# Design review: a minibinder against an IS200/IS605 transposase

The target is a bacterial transposase of the IS200/IS605 family, possibly a single domain of it. Its binding site combines helical surfaces rich in alanine and glycine with a strand that offers both hydrophobic side chains and backbone hydrogen-bond partners.

Target sequence: MELDASPEKAQETLPQTCGNIVAHLIFSTKGREPLIRPEIRADLFAYLGGIIREMRGTALIINGTADHVHVLARIRPAHSAAQIARVIKTNSSRWVHEKGHIKFAWQAGYGVFSVSESNVGSVTKYIAAQEAHHQKHSFQEEFLAFLKKNNVAYDERYIWD

Starting binder, 63 residues: DLLEMINKNPKAKYYYEIYQSLKREQKLQKKAAFEEDKEEINQLFDEVKKEVYEEMMQALESQ

Backbone model:
């Protein structure tokens, strides 16, 4: 007996996609410099969310500290995490430069981790706590913990670039 | 008052700060979201804020 779970319904109910993909993206400023100043923080995070919306995703929460940002977003299956990361980092850097902050730069890399729907609330709480969390822990300690918890290999020579 | 109790309790103050951050981020995310996504964002944040508020109150009761 063949499963009725085939994709035959995708065109009739959701003509483009049938999926639920939640990604947690993490990246720092270049060299972990404290470049996300209070004066630009809210506008920068709103700009990141706007880019994700233009890519037909939904930013659920964007928060961070002066040296890094966490993005939790629903993304469409048609877009890779790499595309999302590249577009939000490139466009936001250009936007910050246009506002007169010419030294602003993101690191070249990023972290990305899948989030099950059942964990969205817990990850939202974690991201909201970024300022409190980093009173005691560095970005590097946090990022390495995420890599270990998610069994992600990395090259020590390039992880902080 | 309640705010004074929170400020004297480090664990409660930790949760209070998270709660305030959730309020700020909820406004920012709604502003950037498609209209049809705003209800989902509200439901998510309201649920998480309720959870954090309960943790804060539990911290105050344990003191």
């Amino acid at each position: 007996m063949e499963l009725d779970a085939s994709p035959e319904k995708a065109q009739e109910t959701l003509p483009q996609t049938c999926g639920n993909i939640v990604a947690h993206l993490i990246f720092s400023t270049k060299g972990r410099e404290p470049l996300i100043r209070p004066e630009i923080r809210a506008d920068l995070f709103a700009y990141l969310g706007g880019i994700i919306r233009e890519m037909r995703g939904t930013a659920l929460i964007i928060n961070g500290t002066a040296d890094h940002v966490h993005v939790l977003a629903r993304i469409r299956p048609a877009h890779s995490a790499a595309q999302i990361a590249r577009v939000i980092k490139t466009n936001s850097s250009r936007w910050v430069h246009e506002k007169g902050h010419i030294k602003f730069a993101w690191q070249a890399g990023y972290g990305v981790f899948s989030v099950s729907e059942s964990n969205v609330g817990s990850v939202t709480k974690y991201i909201a706590a970024q300022e409190a969390h980093h009173q005691k822990h560095s970005f590097q300690e946090e990022f390495l913990a995420f890599l270990k918890k998610n069994n992600v290999a990395y090259d020590e020579r390039y992880i902080w670039d | 008052d309640l705010l004074e109790m929170i400020n004297k309790n480090p664990k409660a103050k930790y949760y209070y700060e998270i709660y305030q951050s959730l309020k700020r981020e909820q406004k920012l995310q709604k502003k950037a979201a498609f209209e049809e996504d705003k209800e989902e964002i509200n439901q998510l944040f309201d649920e998480v804020k309720k959870e954090v508020y309960e943790e804060m109150m539990q911290a105050l009761e344990s003191q």

The binder's second helix runs past target A128, A129 and I61 toward G49. A loop then passes target R53, and the third helix returns along T58, L60, V120 and T124.

All structures and binding outcomes here are computed, and none is measured. Each candidate applies script-chosen swaps to the baseline, the best design so far, and is compared with it. Swaps always refer to binder residues.

## 1. M5→E

Binder M5, in the first helix, has no consistent contact with the target. With glutamate there, the model finds binding about as likely as before. E5 also stays clear of the target, which probably explains the indifference, and the starting design remains the baseline.

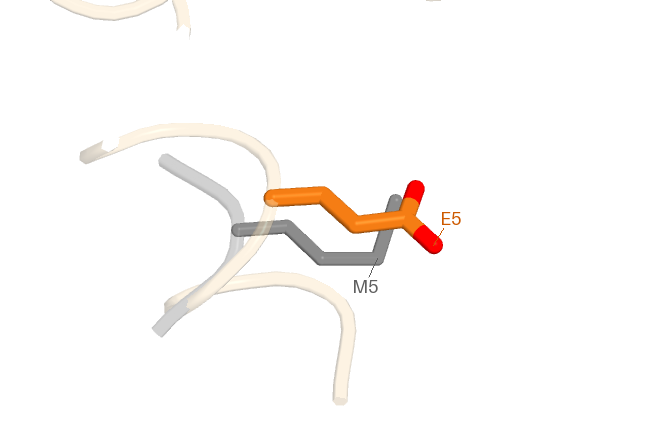
M5→E, old side chain in gray and new in orange, with no target residue (blue in other close-ups) near enough to draw. Each close-up shows one of several predicted models, with close polar atoms joined by dashes; the discussion ignores those that don't recur across predictions.

## 2. F34→Q

F34 sits in the binder's loop, its ring against target R53 and R56. The candidate is less likely to bind, by the model, and is set aside. No reliable pose emerges. Glutamine may be a poor partner for the two arginines, but there are no contacts to confirm this.

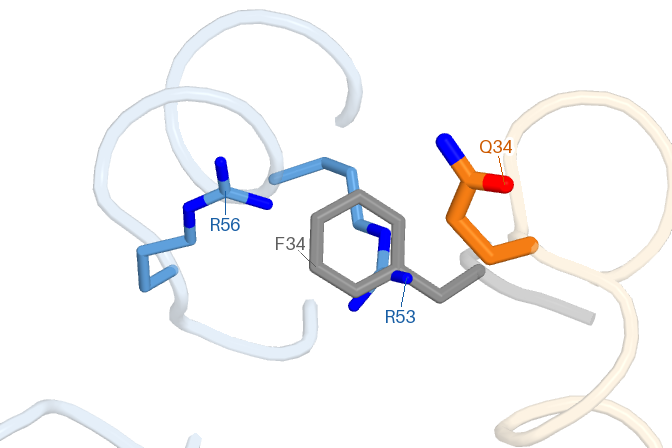
F34→Q beside target R53 and R56.

## 3. D37→E

In the binder's third helix, D37 rests against target T58 and hydrogen-bonds to it. Binding becomes far less likely in the model, so D37 stays. The variant cannot be placed with confidence. Since the charge is unchanged, glutamate's extra methylene may carry the carboxylate beyond a good hydrogen-bonding position.

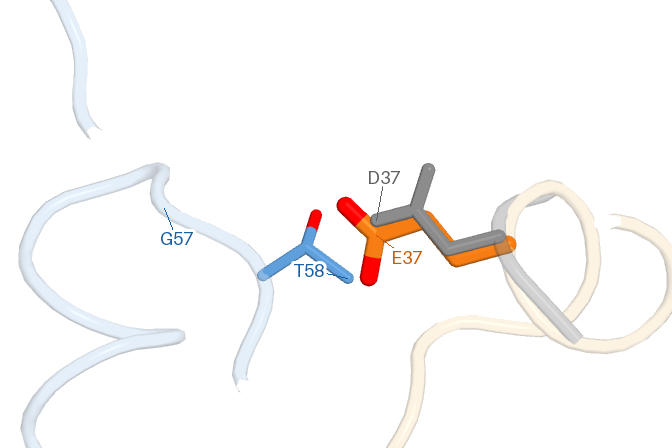
D37→E with target G57 and T58, the variant overlaid on the earlier design's pose.

## 4. A32→V

A32, late in the binder's second helix, touches target G49 and makes a backbone hydrogen bond to target R53. By the model, this candidate is far more likely to bind, and it becomes the baseline.

V32 keeps both interactions and also reaches target A46. Alanine and glycine leave room on a helix surface, and valine plausibly fills it. The gain comes even though binder E25 loses target N63 and binder Q29 loses target L60 and I61.

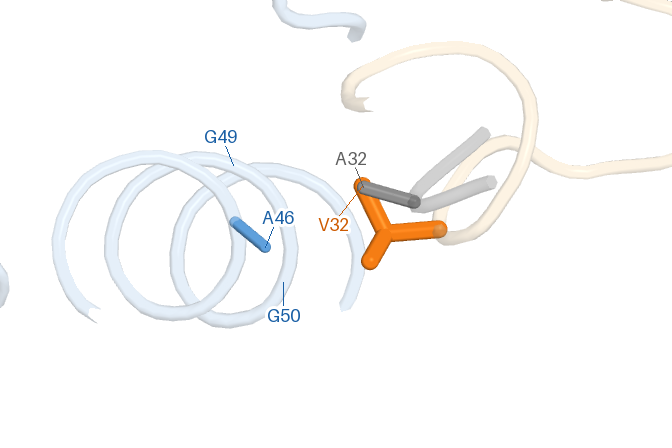
A32→V facing target A46, G49 and G50.

## 5. I41→L

Binder I41 lies against target T58 from the third helix. Its isomer leucine leaves the design much less likely to bind in the model and is dropped.

L41 meets target L60 instead, and binder Q29 bonds to that residue's backbone. Meanwhile binder S21 loses a hydrogen bond to target N63, and binder L28 leaves target A42. The altered branching may shift how both helices sit.

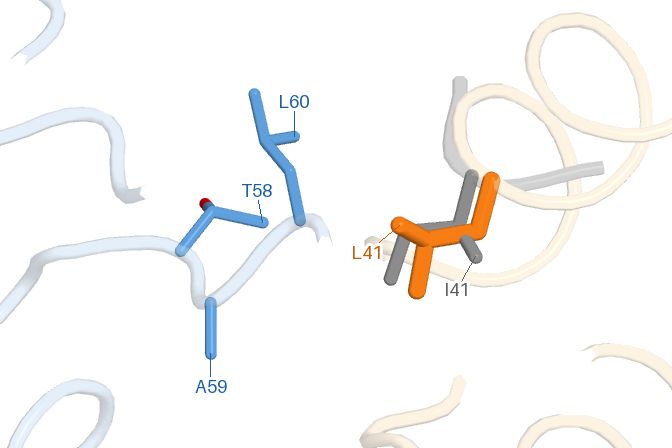
I41→L along target T58, A59 and L60.

## 6. L28→K + E40→V + V52→I

Binder L28, in the second helix, covers target A42, F45 and A46. In the third, E40 forms a salt bridge with target R74 and V52 touches target K125. The model rates the combination far less likely to bind, and the baseline stands.

There is no dependable pose to inspect. Charge on a nonpolar patch and removal of the salt bridge are both plausible costs, but neither is isolated.

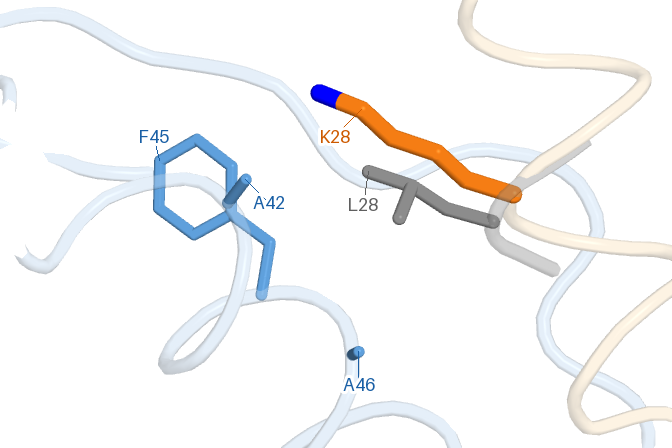
L28→K near target A42, F45 and A46.

## 7. I18→E + F34→I + E55→Q

Binder I18, in the second helix, touches target A129, and the loop's F34 lies on target R53 and R56. Third-helix E55 pairs with target K125. Predicted binding is much less likely, so none of the swaps is kept.

E18 turns to target K125, which Q55 only grazes, while I34 retains just target R53. Binder S21 loses its hydrogen bonds to target N63 and A128, and binder Y14 leaves target A132. Loosening along the second helix may contribute.

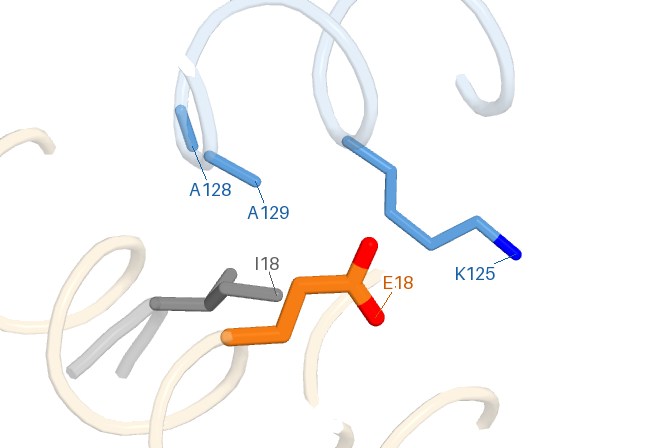
I18→E with target K125, A128 and A129.

## 8. I18→L + R24→S + L28→R

Along the binder's second helix, I18 touches target A129, R24 sits near the like-charged target R41, and L28 covers target A42, F45 and A46. This candidate is far less likely to bind, by the model, and is discarded.

L18 adds target A128, and S24 has no lasting contact. R28 gives up target A46 but bonds to the backbone of target I62, while binder S21 loses both hydrogen bonds. As in candidate 6, a charge at position 28 is a suspect, though never tested alone.

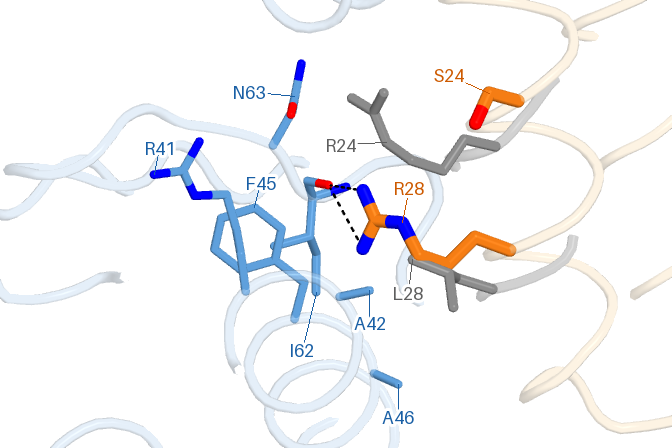
L28→R and R24→S among target R41, A42, F45, A46, I62 and N63.

## 9. F34→M

Methionine replaces the loop ring that lies on target R53 and R56. The modelled chance of binding is essentially unchanged, and the baseline keeps F34. M34 touches only target R53, and binder E25 regains target N63. Contact with target R56 therefore seems dispensable.

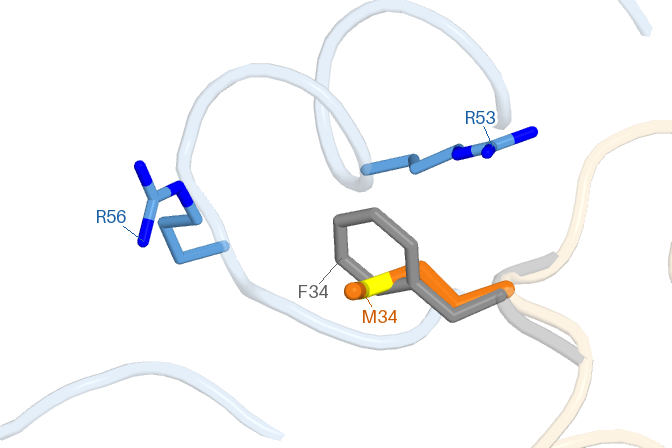
F34→M beside target R53 and R56.

## 10. A33→P

A33, in the binder's loop, only brushes target R53. Proline makes binding far less likely in the model and is not adopted.

P33 presses against target R53, but binder V32 loses its backbone bond to that residue and its contact with target G49. Binder Q29 also leaves target I62. Proline restricts the backbone, which may pull the end of the second helix out of position.

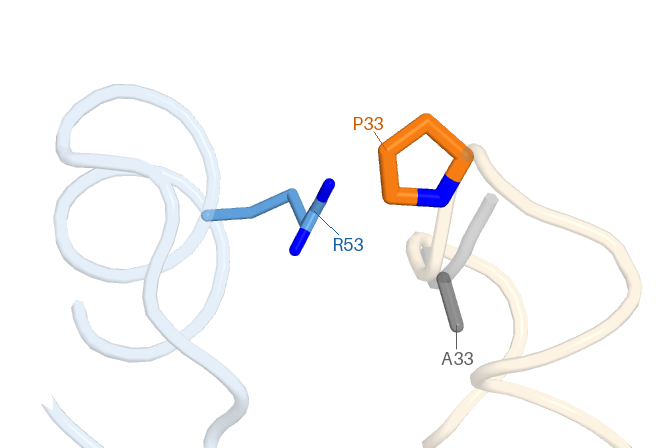
A33→P at target R53, the old binder overlaid on the new pose.

## 11. L44→A

From the binder's third helix, L44 spans target L60, V120 and T124. The model judges the alanine version much less likely to bind, so leucine stays. Its pose is uncertain, but a lone methyl group probably cannot fill the hydrophobic space between the target's strand and helix.

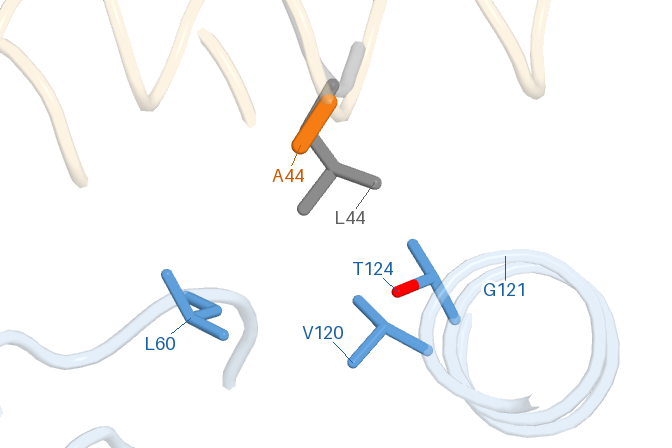
L44→A among target L60, V120, G121 and T124.

## 12. Q29→R

Binder Q29, in the second helix, currently touches target I62. With arginine, the design is neither more nor less likely to bind, by the model, and the baseline is unchanged.

R29 stretches along target A59 through I62 and bonds to the backbone of target F45. The cost of confining a long, charged side chain may cancel these added contacts.

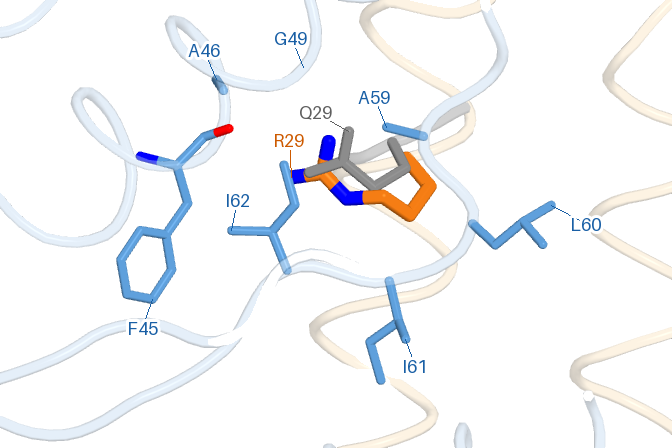
Q29→R with target F45, A46, G49 and A59 through I62.

## 13. E25→K

Binder E25 rests on target I61 from the second helix. Reversing its charge makes the design more likely to bind in the model, and K25 joins V32 in the baseline.

K25 lies along target I61 and N63, hydrogen-bonding to N63 and the I62 backbone. Lysine can donate hydrogen bonds where glutamate ordinarily cannot, which probably suits this strand. Binder Q29 shifts to bond with the backbone of target A59. Binder S21 loses its bond to target N63, and binder R24 no longer sits near target R41.

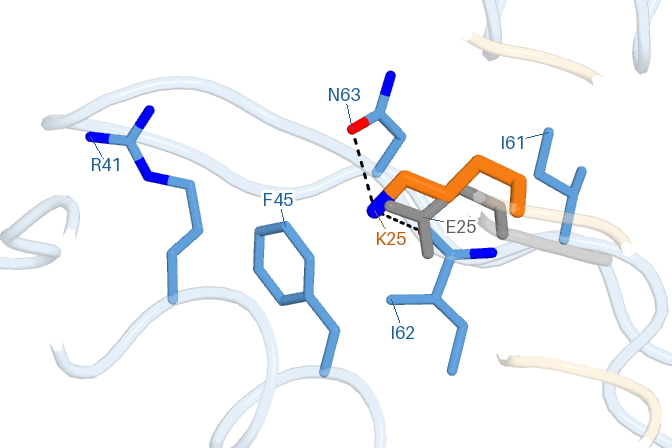
E25→K with target R41, F45, I61, I62 and N63.

## 14. Q29→A + F34→G + F45→Y

Binder Q29 now bonds to the backbone of target A59 and I62 and touches L60 and I61. The loop's F34 lies on target R53 and R56, and binder F45, in the third helix, contacts target I61 and T124. By the model, the candidate is more likely to bind, and all three swaps enter the baseline.

Y45 hydrogen-bonds to the backbone of target L60. A29 and G34 only skim the target, while binder L28 and L44 lose target A42 and T124, respectively. Tyrosine may take over strand bonding as alanine makes room, but no single swap can be credited.

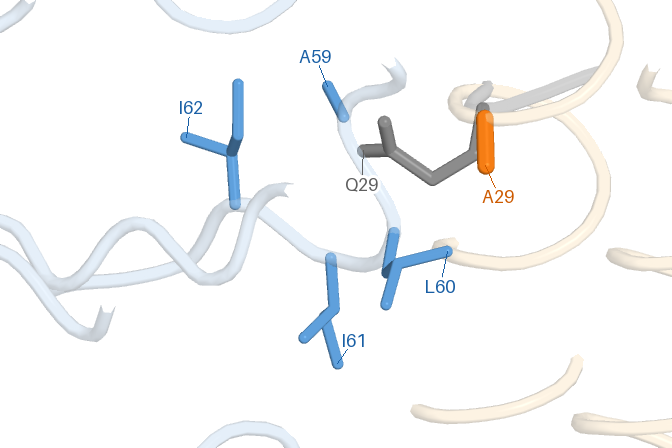
Q29→A along target A59, L60, I61 and I62.

## 15. Y45→R

Binder Y45 holds a hydrogen bond to the backbone of target L60. The arginine candidate is far less likely to bind in the model, and tyrosine is retained.

R45 bonds to the same backbone, and binder I41 and L44 even regain target T58 and T124. The contacts do not explain the result, though partly burying a charge could be costly.

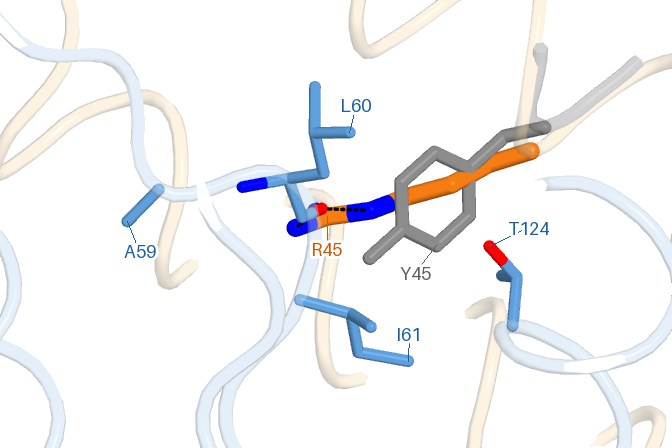
Y45→R near target A59, L60, I61 and T124.

## 16. V32→H

Binder V32 sits against target A46 and G49. Histidine lowers the predicted likelihood of binding, so valine stays. H32 touches the same residues, leaving the cause open. Its larger, more polar ring may fit this surface less well than a compact aliphatic group.

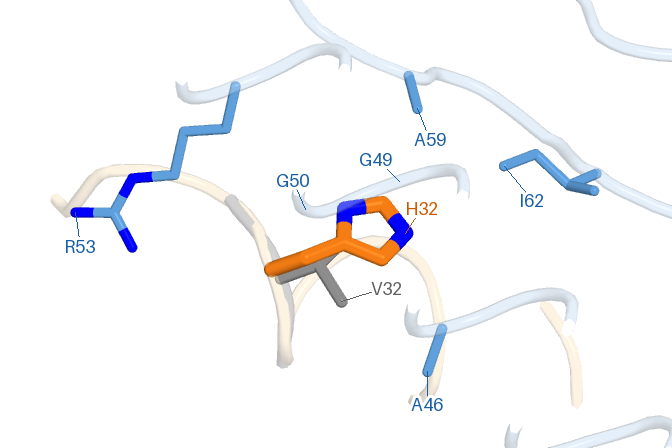
V32→H facing target A46, G49, G50, R53, A59 and I62.

## 17. E17→R + K25→Q + L44→F

Binder E17, in the second helix, has no stable target contact. K25 touches target I61 and bonds to I62 and N63, while binder L44 meets target L60 and V120. Together the swaps make binding much less likely, by the model, and are dropped.

R17 reaches target A132, and Q25 keeps the bond to target N63 but not I62. F44 trades target L60 for T124, while binder V48 loses target G121 and T124. The missing bond or crowding by the ring may outweigh a new salt bridge between binder E51 and target K125.

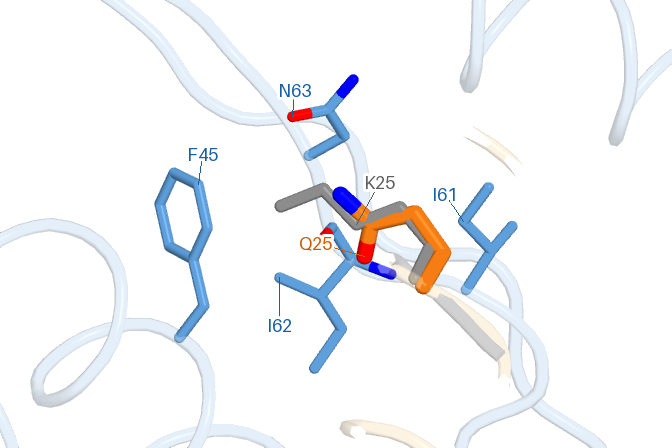
K25→Q with target F45, I61, I62 and N63.

## 18. A33→W

The binder loop's A33 makes only glancing contact with target R53. With tryptophan, the model finds binding far less likely, and the baseline holds.

W33 settles on target A59 and binder I41 gains target T58, but binder V32 loses target G49. Proline caused that same loss, suggesting that swaps here can unseat the neighboring valine.

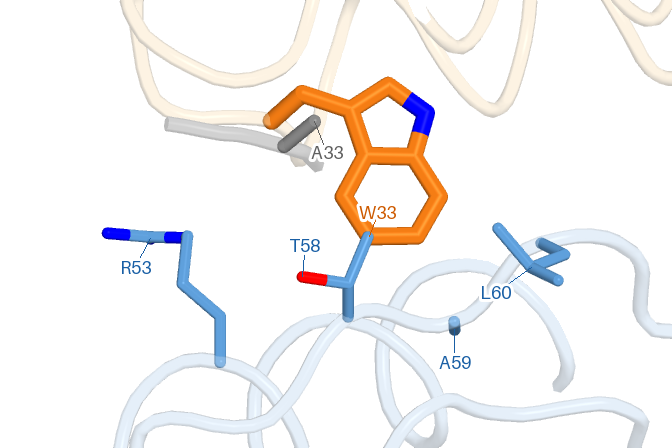
A33→W near target R53, T58, A59 and L60.

## 19. L28→F + A33→G + L44→K

Binder L28 covers target F45 and A46, the loop's A33 brushes target R53, and binder L44 meets target L60 and V120. The result is much less likely to bind, by the model, and is not kept.

F28 and G33 have the same partners as before. K44 leaves the hydrophobic patch for a salt bridge with target E117, close to the like-charged target R74, and binder V48 loses target T124. Lost packing at position 44 would agree with candidate 11, though the other swaps may contribute.

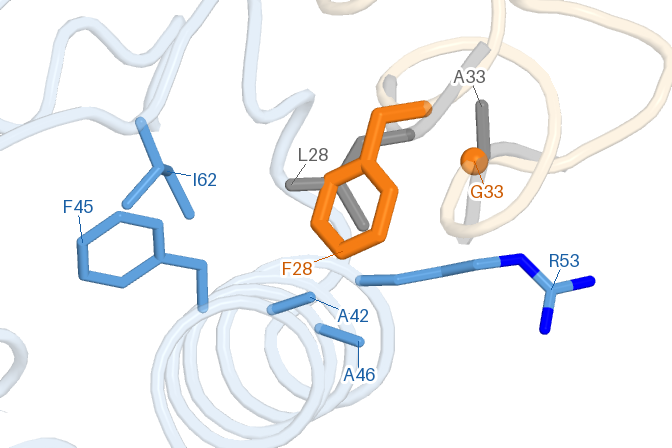
L28→F and A33→G with target A42, F45, A46, R53 and I62.

## The resulting design and what the target wants

The best design is candidate 14, which carries E25→K + Q29→A + A32→V + F34→G + F45→Y. By the model it is far more likely to bind than the start, and its interface is predicted with confidence.

Final binder: DLLEMINKNPKAKYYYEIYQSLKRKQKLAKKVAGEEDKEEINQLYDEVKKEVYEEMMQALESQ

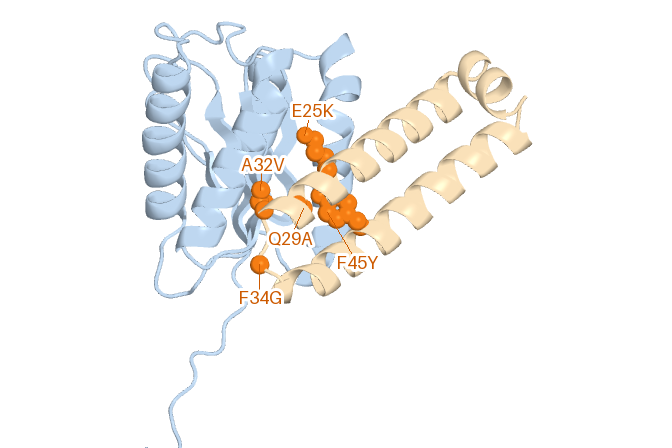
The whole final complex, target in pale blue and binder in pale orange, with side chains that differ from the start as orange spheres.

The predictions favor well-fitted aliphatic side chains on the target's nonpolar surfaces. The clearest cases are binder V32 against target A46 and G49, and binder L44 against target L60 and V120. Isoleucine is preferred to leucine at 41. Leucine at 28 appears to suit target F45 and A46, though that evidence comes only from combined swaps.

Along the target's strand, the predictions favor precisely placed hydrogen bonds: aspartate at 37 for target T58, lysine at 25 for target I62 and N63, and tyrosine at 45, in the company of A29 and G34, for the backbone of target L60. Binder E40 pairs with target R74. Binder Y14, I18, S21, L22, V48 and V52 cover the target's helical surface from G121 to A132, but none of these, nor E40, is tested alone.

Binder positions 5, 29 and 34 allow some variation, although glutamine at 34 is disfavored. The predictions argue against lengthening D37, shrinking L44, or placing histidine at 32, proline or tryptophan at 33, or arginine at 45. Extra contacts alone do not raise predicted binding, and the favored designs keep V32 and L44 seated while hydrogen-bonding to the strand.